User: A phenylalanine sits on a strand at this site on beta-hydroxyacyl-(acyl-carrier-protein) dehydratase FabA/FabZ from Crocinitomicaceae. How does this 79-residue minibinder fit around it?

Target: MILKDTFYTINSLKLEEQALEANITIDANHSIFEGHFPGNPVTPGVVQLELIKELLSTQFGEKIQLKTLSNSKFLAVLNPVNTPEVHVKMTVVTQEDDSLKVSGQMITGEVVCLKFSGIYTKG

Starting binder: SKEERERRILRIQVKALKELAKNEIKNRDSLIEIIETFLMMPFSEEVKSVLRKALNDAKAGKDLKKVLERMIRELEKFI

Predicted structure:
Amino acid sequence: MILKDTFYTINSLKLEEQALEANITIDANHSIFEGHFPGNPVTPGVVQLELIKELLSTQFGEKIQLKTLSNSKFLAVLNPVNTPEVHVKMTVVTQEDDSLKVSGQMITGEVVCLKFSGIYTKG
Amino acid sequence: SKEERERRILRIQVKALKELAKNEIKNRDSLIEIIETFLMMPFSEEVKSVLRKALNDAKAGKDLKKVLERMIRELEKFI
């Protein structure tokens, strides 16, 4: 895992039926934010997508890979300075071939910053 | 130094980008938005030039996988 326990920490991660919900804290002092205009760090979209993959891998206890990014929409800047806690809400459906059909959103400060959908594979 | 900091930050981003590149991206606008969020980072003009080329190619309708793969190869030159 690239980001876990350095860029973010997991406060809670819970799967009930098809609903996977996570609360995480992003380290606003992480070196990735160095050089940004003060108070306005930007989290790149590719990092947000990698974070989603890492949450799935953590939940299922195995390496999860994104097979198909069906859609992603970056609706707001993920800025951890004043709202370092991020909520991730996903619907996770195990398909007949054991792949995961996932859709969800990432929320910071009650603002949706990412909506996405994709197919993930185990291994 | 600024160059060492940029290299560290870029290395993290390229690792995440390589993970994305292993995958099928079906939506052109998704790749365009991913590149746009990358352009918001405080990178050097040389790095931004690579990103702008990728953005223009994506907008021009070029093959998304090839755009992403070329962008990664060019970014690796700064690491």

Advisor: All structures and binding effects here are predicted by computation, and none is measured. That residue is target Phe74, and the binder's second helix lies against it and target Pro44. The first helix covers target Ile32 and Val46 and forms salt bridges with target Glu34 and Lys53. The loop between these helices pairs with a target strand through backbone hydrogen bonds to Lys67 and Leu69. Each binder mutant is compared with the reference, meaning the best design so far.

User: What does Glu33Tyr + Pro42Ser do?

Advisor: It is predicted to diminish binding. In the reference, Glu33 lies against target Phe74 and hydrogen-bonds to its backbone, while Pro42 rests on target Gly35 and His36. The mutant cannot be placed reliably, so its contacts are unknown, and neither mutation can be blamed alone.

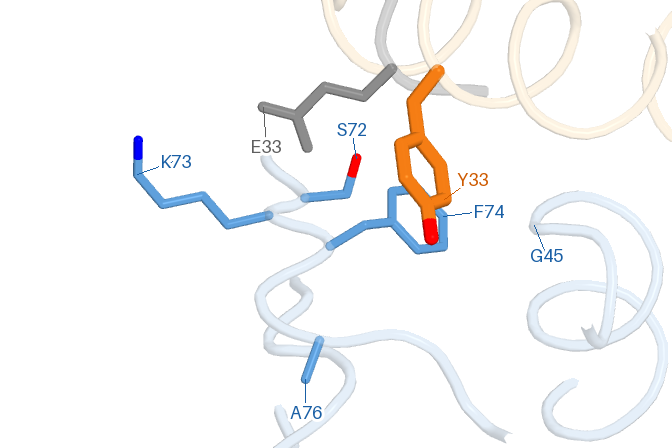
Glu33Tyr, with the old side chain gray, the new one orange, and target residues including Ser72, Lys73 and Phe74 blue. Each close-up shows one of several predicted models, with close polar atoms joined by dashes; the text goes by what most predictions agree on, which may be fewer bonds.

User: How about Asn23Leu, in the loop?

Advisor: The calculation disfavors it. Asn23 touches target Leu66 and Lys67 and hydrogen-bonds to the Leu66 backbone. Leucine's bulky hydrocarbon side chain may fit poorly there, but no dependable model of the complex supports an explanation.

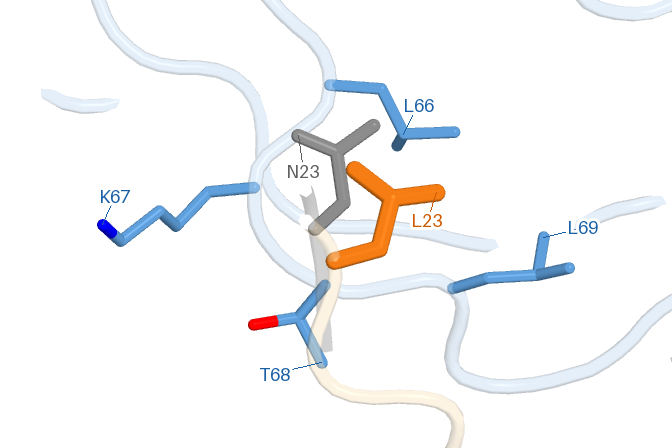
Asn23Leu beside target Leu66, Lys67, Thr68 and Leu69.

User: And Lys26Arg?

Advisor: Predicted binding is about the same, so lysine stays. Either residue leans on target Thr68 and bonds backbone to backbone with target Leu69, an interaction that needs no particular side chain.

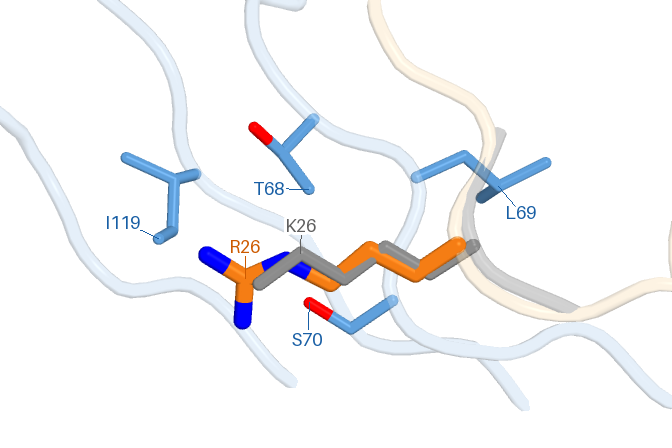
Lys26Arg with target Thr68, Leu69 and Ser70.

User: What happens with Ile12Met, in the first helix?

Advisor: Affinity is expected to hold steady. Isoleucine contacts target Ile32, and the longer methionine also reaches target Leu3 and His30. Touching more residues brings no evident advantage, and the mutation is not kept.

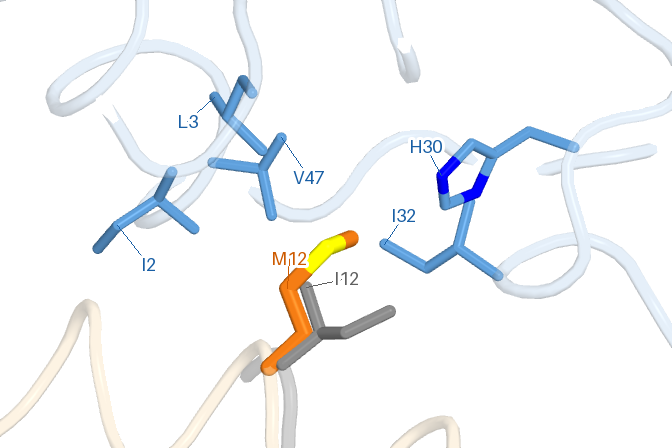
Ile12Met among target Ile2, Leu3, His30 and Ile32.

User: What about Ile9Val?

Advisor: It ties with the reference in silico, and Ile9 remains. Valine is one carbon smaller but still meets target Ile32, suggesting that the extra carbon contributes little.

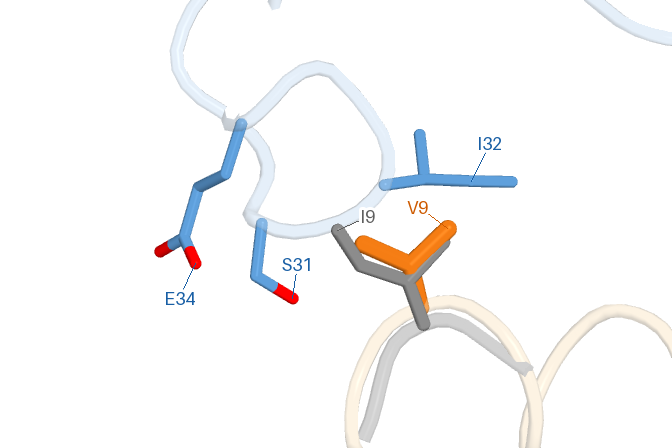
Ile9Val near target Ser31, Ile32 and Glu34.

User: How does Glu33Gln fare?

Advisor: The calculation has no real preference, so glutamate stays. Glutamine preserves both the packing against target Phe74 and the hydrogen bond to its backbone. The negative charge therefore seems dispensable.

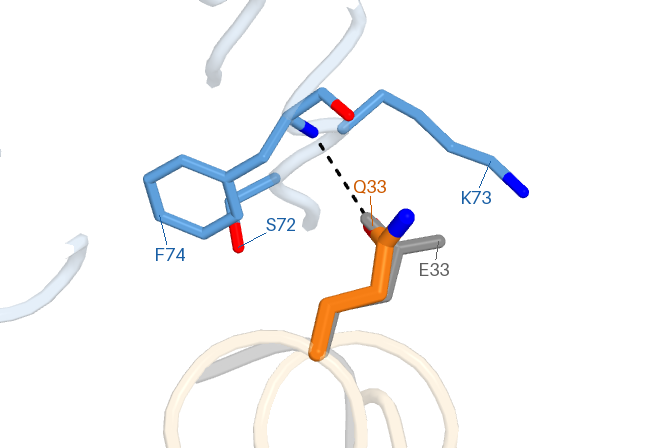
Glu33Gln alongside target Ser72, Lys73 and Phe74.

User: And Thr37Phe, in the second helix?

Advisor: There is no clear predicted change, and Thr37 is retained. Threonine contacts target Pro44, Gly45 and Phe74 and hydrogen-bonds to the Gly45 backbone. Phenylalanine gives up that bond but extends the packing to target Val42, so the effects may cancel.

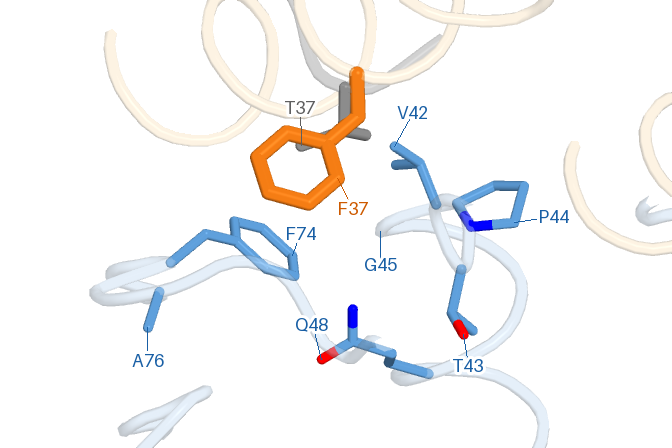
Thr37Phe with target Val42, Pro44, Gly45 and Phe74.

User: What does Arg5Glu do?

Advisor: It is expected to reduce affinity. Arg5, early in the first helix, lies against target Glu34, which also forms a salt bridge with binder Arg8. An acid here could repel Glu34, though that is only an inference because the mutant's position on the target is uncertain.

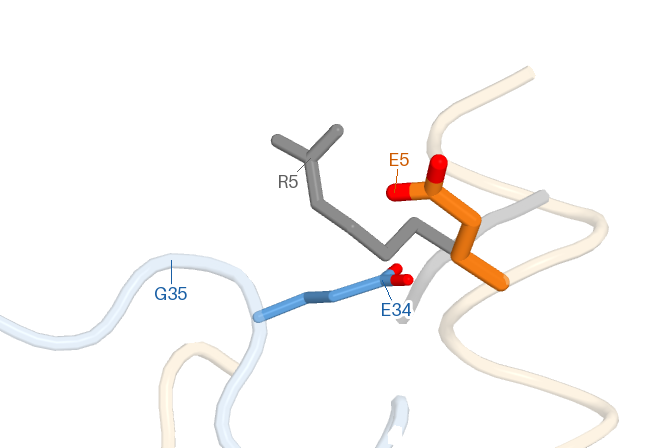
Arg5Glu near target Glu34 and Gly35.

User: What about Asn23Ala + Asn27Glu?

Advisor: This is a large predicted gain, and the mutant becomes the reference. Ala23 still sits against target Leu66 and Lys67, without asparagine's hydrogen bond. Glu27 rests on target Asn71, where Asn27 makes a hydrogen bond. Nearby, binder Lys26 gains contact with target Ser70, binder Glu24 loses its packing and hydrogen bond with target Thr68, and binder Ser30 loses its bond to target Asn71.

These contacts do not readily explain the gain. A small residue at 23 may let the loop settle better along the strand, but neither mutation is tested alone.

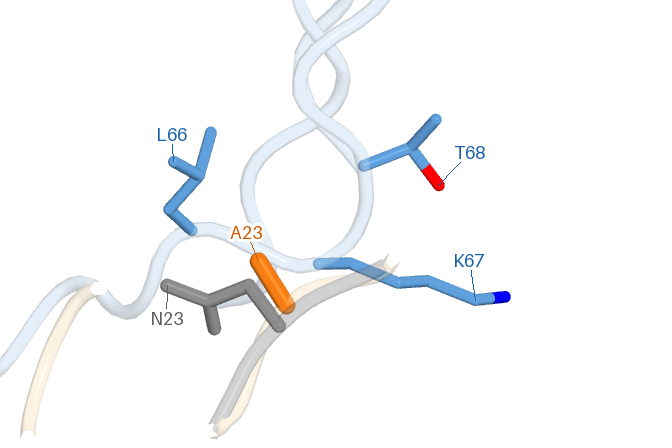
Asn23Ala beside target Leu66, Lys67 and Thr68.

User: How does Leu17Val + Leu20Trp compare?

Advisor: It underperforms in silico by a wide margin. Both leucines extend from the first helix onto target Val46. Val17 keeps that contact, while Trp20 lies against target Leu49 and Leu69 instead. The large ring may disturb the fit, or valine may suit the helix less well, and the pair cannot distinguish these possibilities.

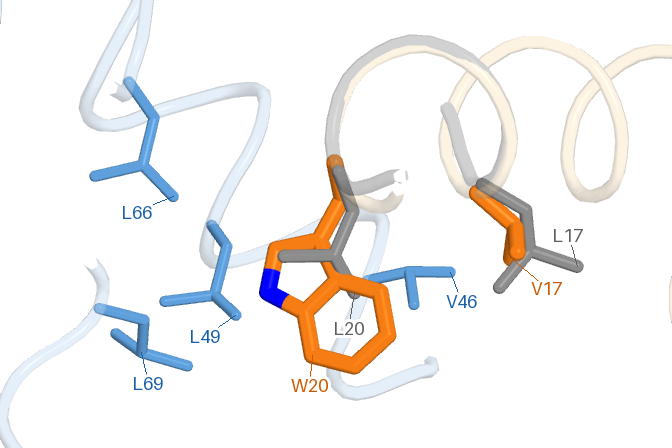
Leu17Val + Leu20Trp with target Val46, Leu49, Leu66 and Leu69.

User: And Lys22Glu?

Advisor: The prediction is essentially unchanged, so Lys22 stays. This first-helix lysine is near the similarly charged target Lys63. Glutamate removes that possible repulsion but finds no lasting partner, suggesting that charge matters little here.

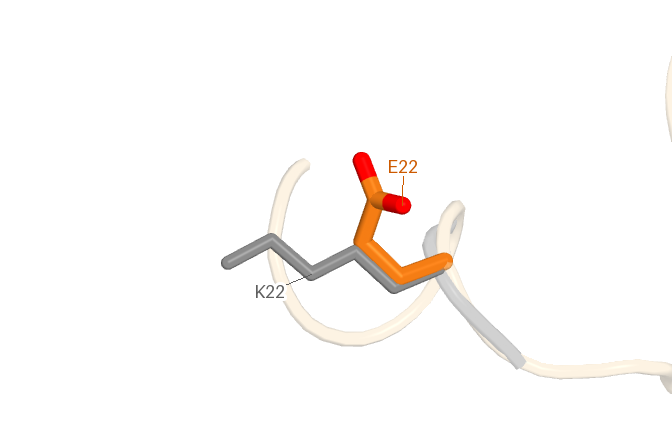
Lys22Glu, with no target residue near enough to be drawn.

User: What happens with Ile25Ala?

Advisor: It gives a predicted loss. Ile25 reaches from the loop to target Leu69, which alanine only grazes. Binder Glu27 gains a hydrogen bond to target Asn71, but that apparently fails to replace the hydrophobic packing.

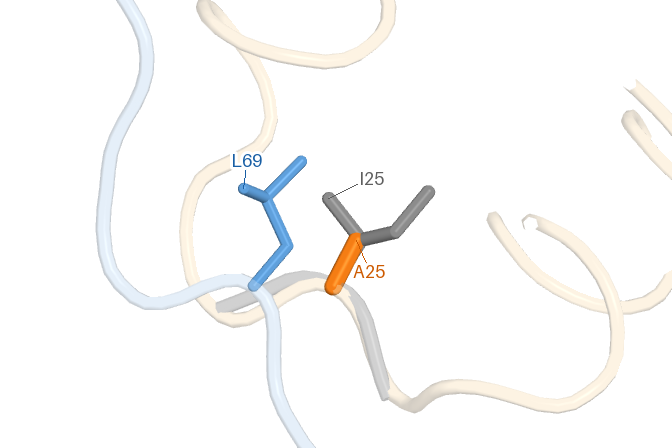
Ile25Ala next to target Leu69.

User: What about Ile9Met + Leu20Ser?

Advisor: The pair is disfavored by the calculation. In this reference, Ile9 touches target Ile32 and Glu34, while methionine keeps only Ile32. Leu20 sits on target Val46, whereas the small, polar serine scarcely reaches target Val46 or Leu49. Lost hydrophobic packing is a plausible cause, although either mutation could contribute.

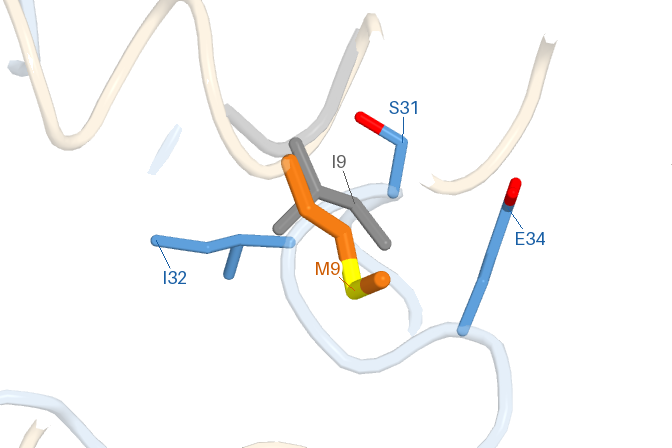
Ile9Met near target Ser31, Ile32 and Glu34.

User: How does Glu19His fare?

Advisor: It is predicted to boost binding and joins Ala23 and Glu27 in the reference. Glu19, in the first helix, forms a salt bridge with target Lys53 but also lies against the acidic target Glu50. Histidine touches both and hydrogen-bonds to Glu50. Replacing an acid-to-acid contact with a hydrogen bond probably outweighs losing the salt bridge.

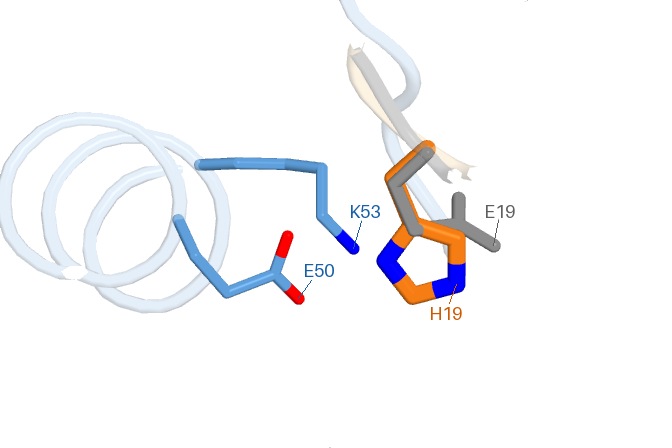
Glu19His with target Glu50 and Lys53.

User: And Phe38Leu, in the second helix?

Advisor: This mutant outperforms the reference in silico and replaces it. Phenylalanine only brushes target Pro44, whereas leucine settles against it, although binder Gln13 loses a contact with target Ile32. The smaller, branched side chain seems to match the proline surface better.

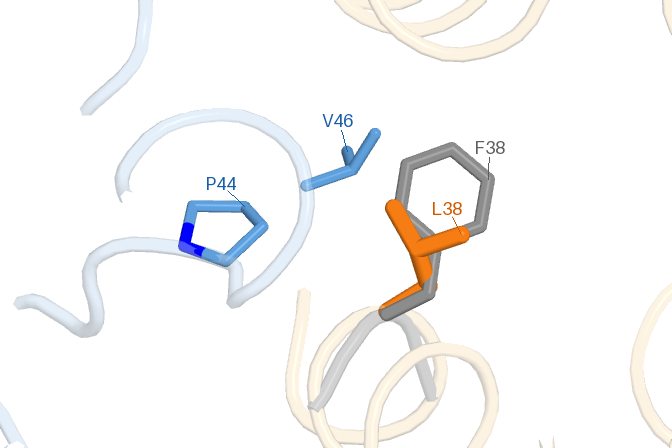
Phe38Leu beside target Pro44 and Val46.

User: What does Ile9Val + Ala23Ile do?

Advisor: It is expected to reduce affinity sharply. Val9 keeps the contact with target Ile32, and Ile23 touches target Leu69 as well as Leu66 and Lys67. Binder Glu24 regains contact with target Thr68, but binder Ala16 and His19 lose their packing against target Glu50.

Since Ile9Val alone is neutral in the starting design, Ala23Ile is the likelier cause. Its bulk may shift the first helix, and a lack of room would also fit the Asn23Leu result.

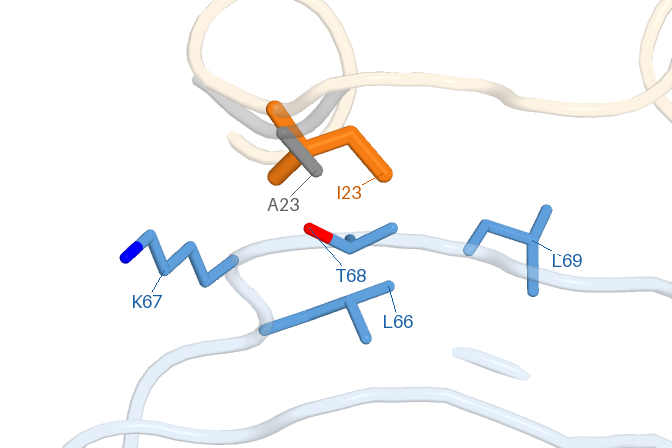
Ala23Ile beside target Leu66, Lys67, Thr68 and Leu69.

User: What about Lys26Glu + Glu69Lys?

Advisor: Computed binding stays about level, and the reference stands. Glu26 retains contact with target Thr68 and Ser70 and the backbone bond to target Leu69, though neither it nor binder Ile25 still packs against that leucine. The contacts do not explain why this is tolerated. Binder position 69, in the fourth helix, has no stable target contact with either side chain.

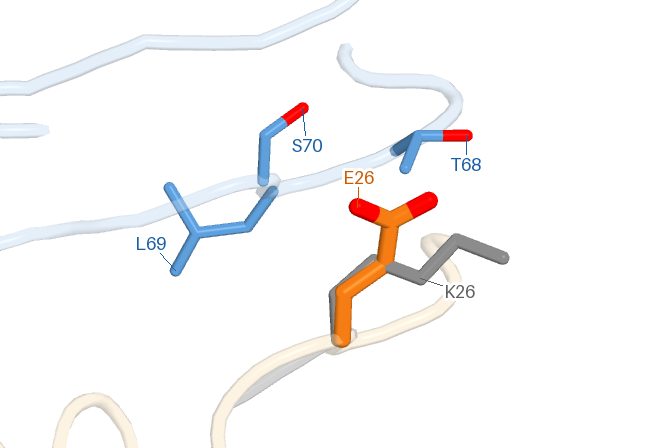
Lys26Glu with target Thr68, Leu69 and Ser70.

User: Which design is best overall?

Advisor: It is Glu19His + Asn23Ala + Asn27Glu + Phe38Leu, which the calculation strongly favors over the start and whose interface is modelled with confidence.

Its sequence is: SKEERERRILRIQVKALKHLAKAEIKERDSLIEIIETLLMMPFSEEVKSVLRKALNDAKAGKDLKKVLERMIRELEKFI

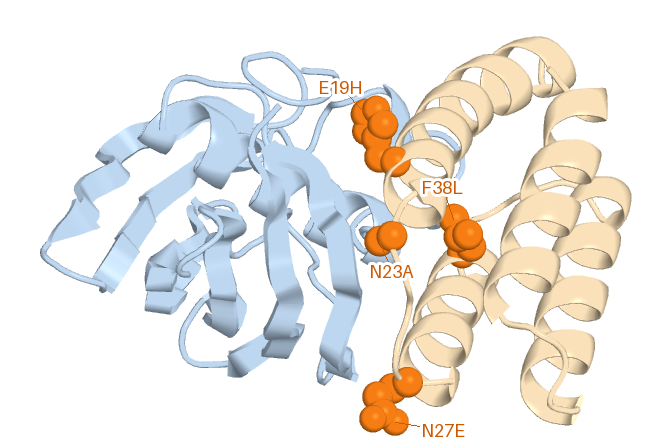
The final complex, with the target pale blue, the binder pale orange and the side chains that differ from the start as orange spheres.

User: So what does this target want from a binder?

Advisor: The predictions favor a loop that pairs with the target strand, flanked by helices with well-fitted hydrophobic side chains. In the loop, binder positions 24 and 26 supply backbone bonds to target Lys67 and Leu69, and 26 accepts either charge. Small Ala23 is favored in combination with Glu27, and Ile25 is preferred to alanine beside target Leu69.

On the first helix, the favored design has leucines at 17 and 20 on target Val46, histidine at 19 bonding to target Glu50, and arginines at 5 and 8 by target Glu34. Isoleucine or valine serves at 9, on target Ile32. On the second helix, leucine at 38 suits target Pro44. Target Phe74 is covered by binder Ile34, glutamate or glutamine at 33, and threonine or phenylalanine at 37.

The predictions argue against bulky hydrophobic residues at 23, an acid at 5 and alanine at 25. Tryptophan or serine at 20, tyrosine at 33 and serine at 42 also appear in disfavored mutants, though only alongside another mutation. Across the series, matching local shape and charge seems to matter more for predicted binding than adding contacts.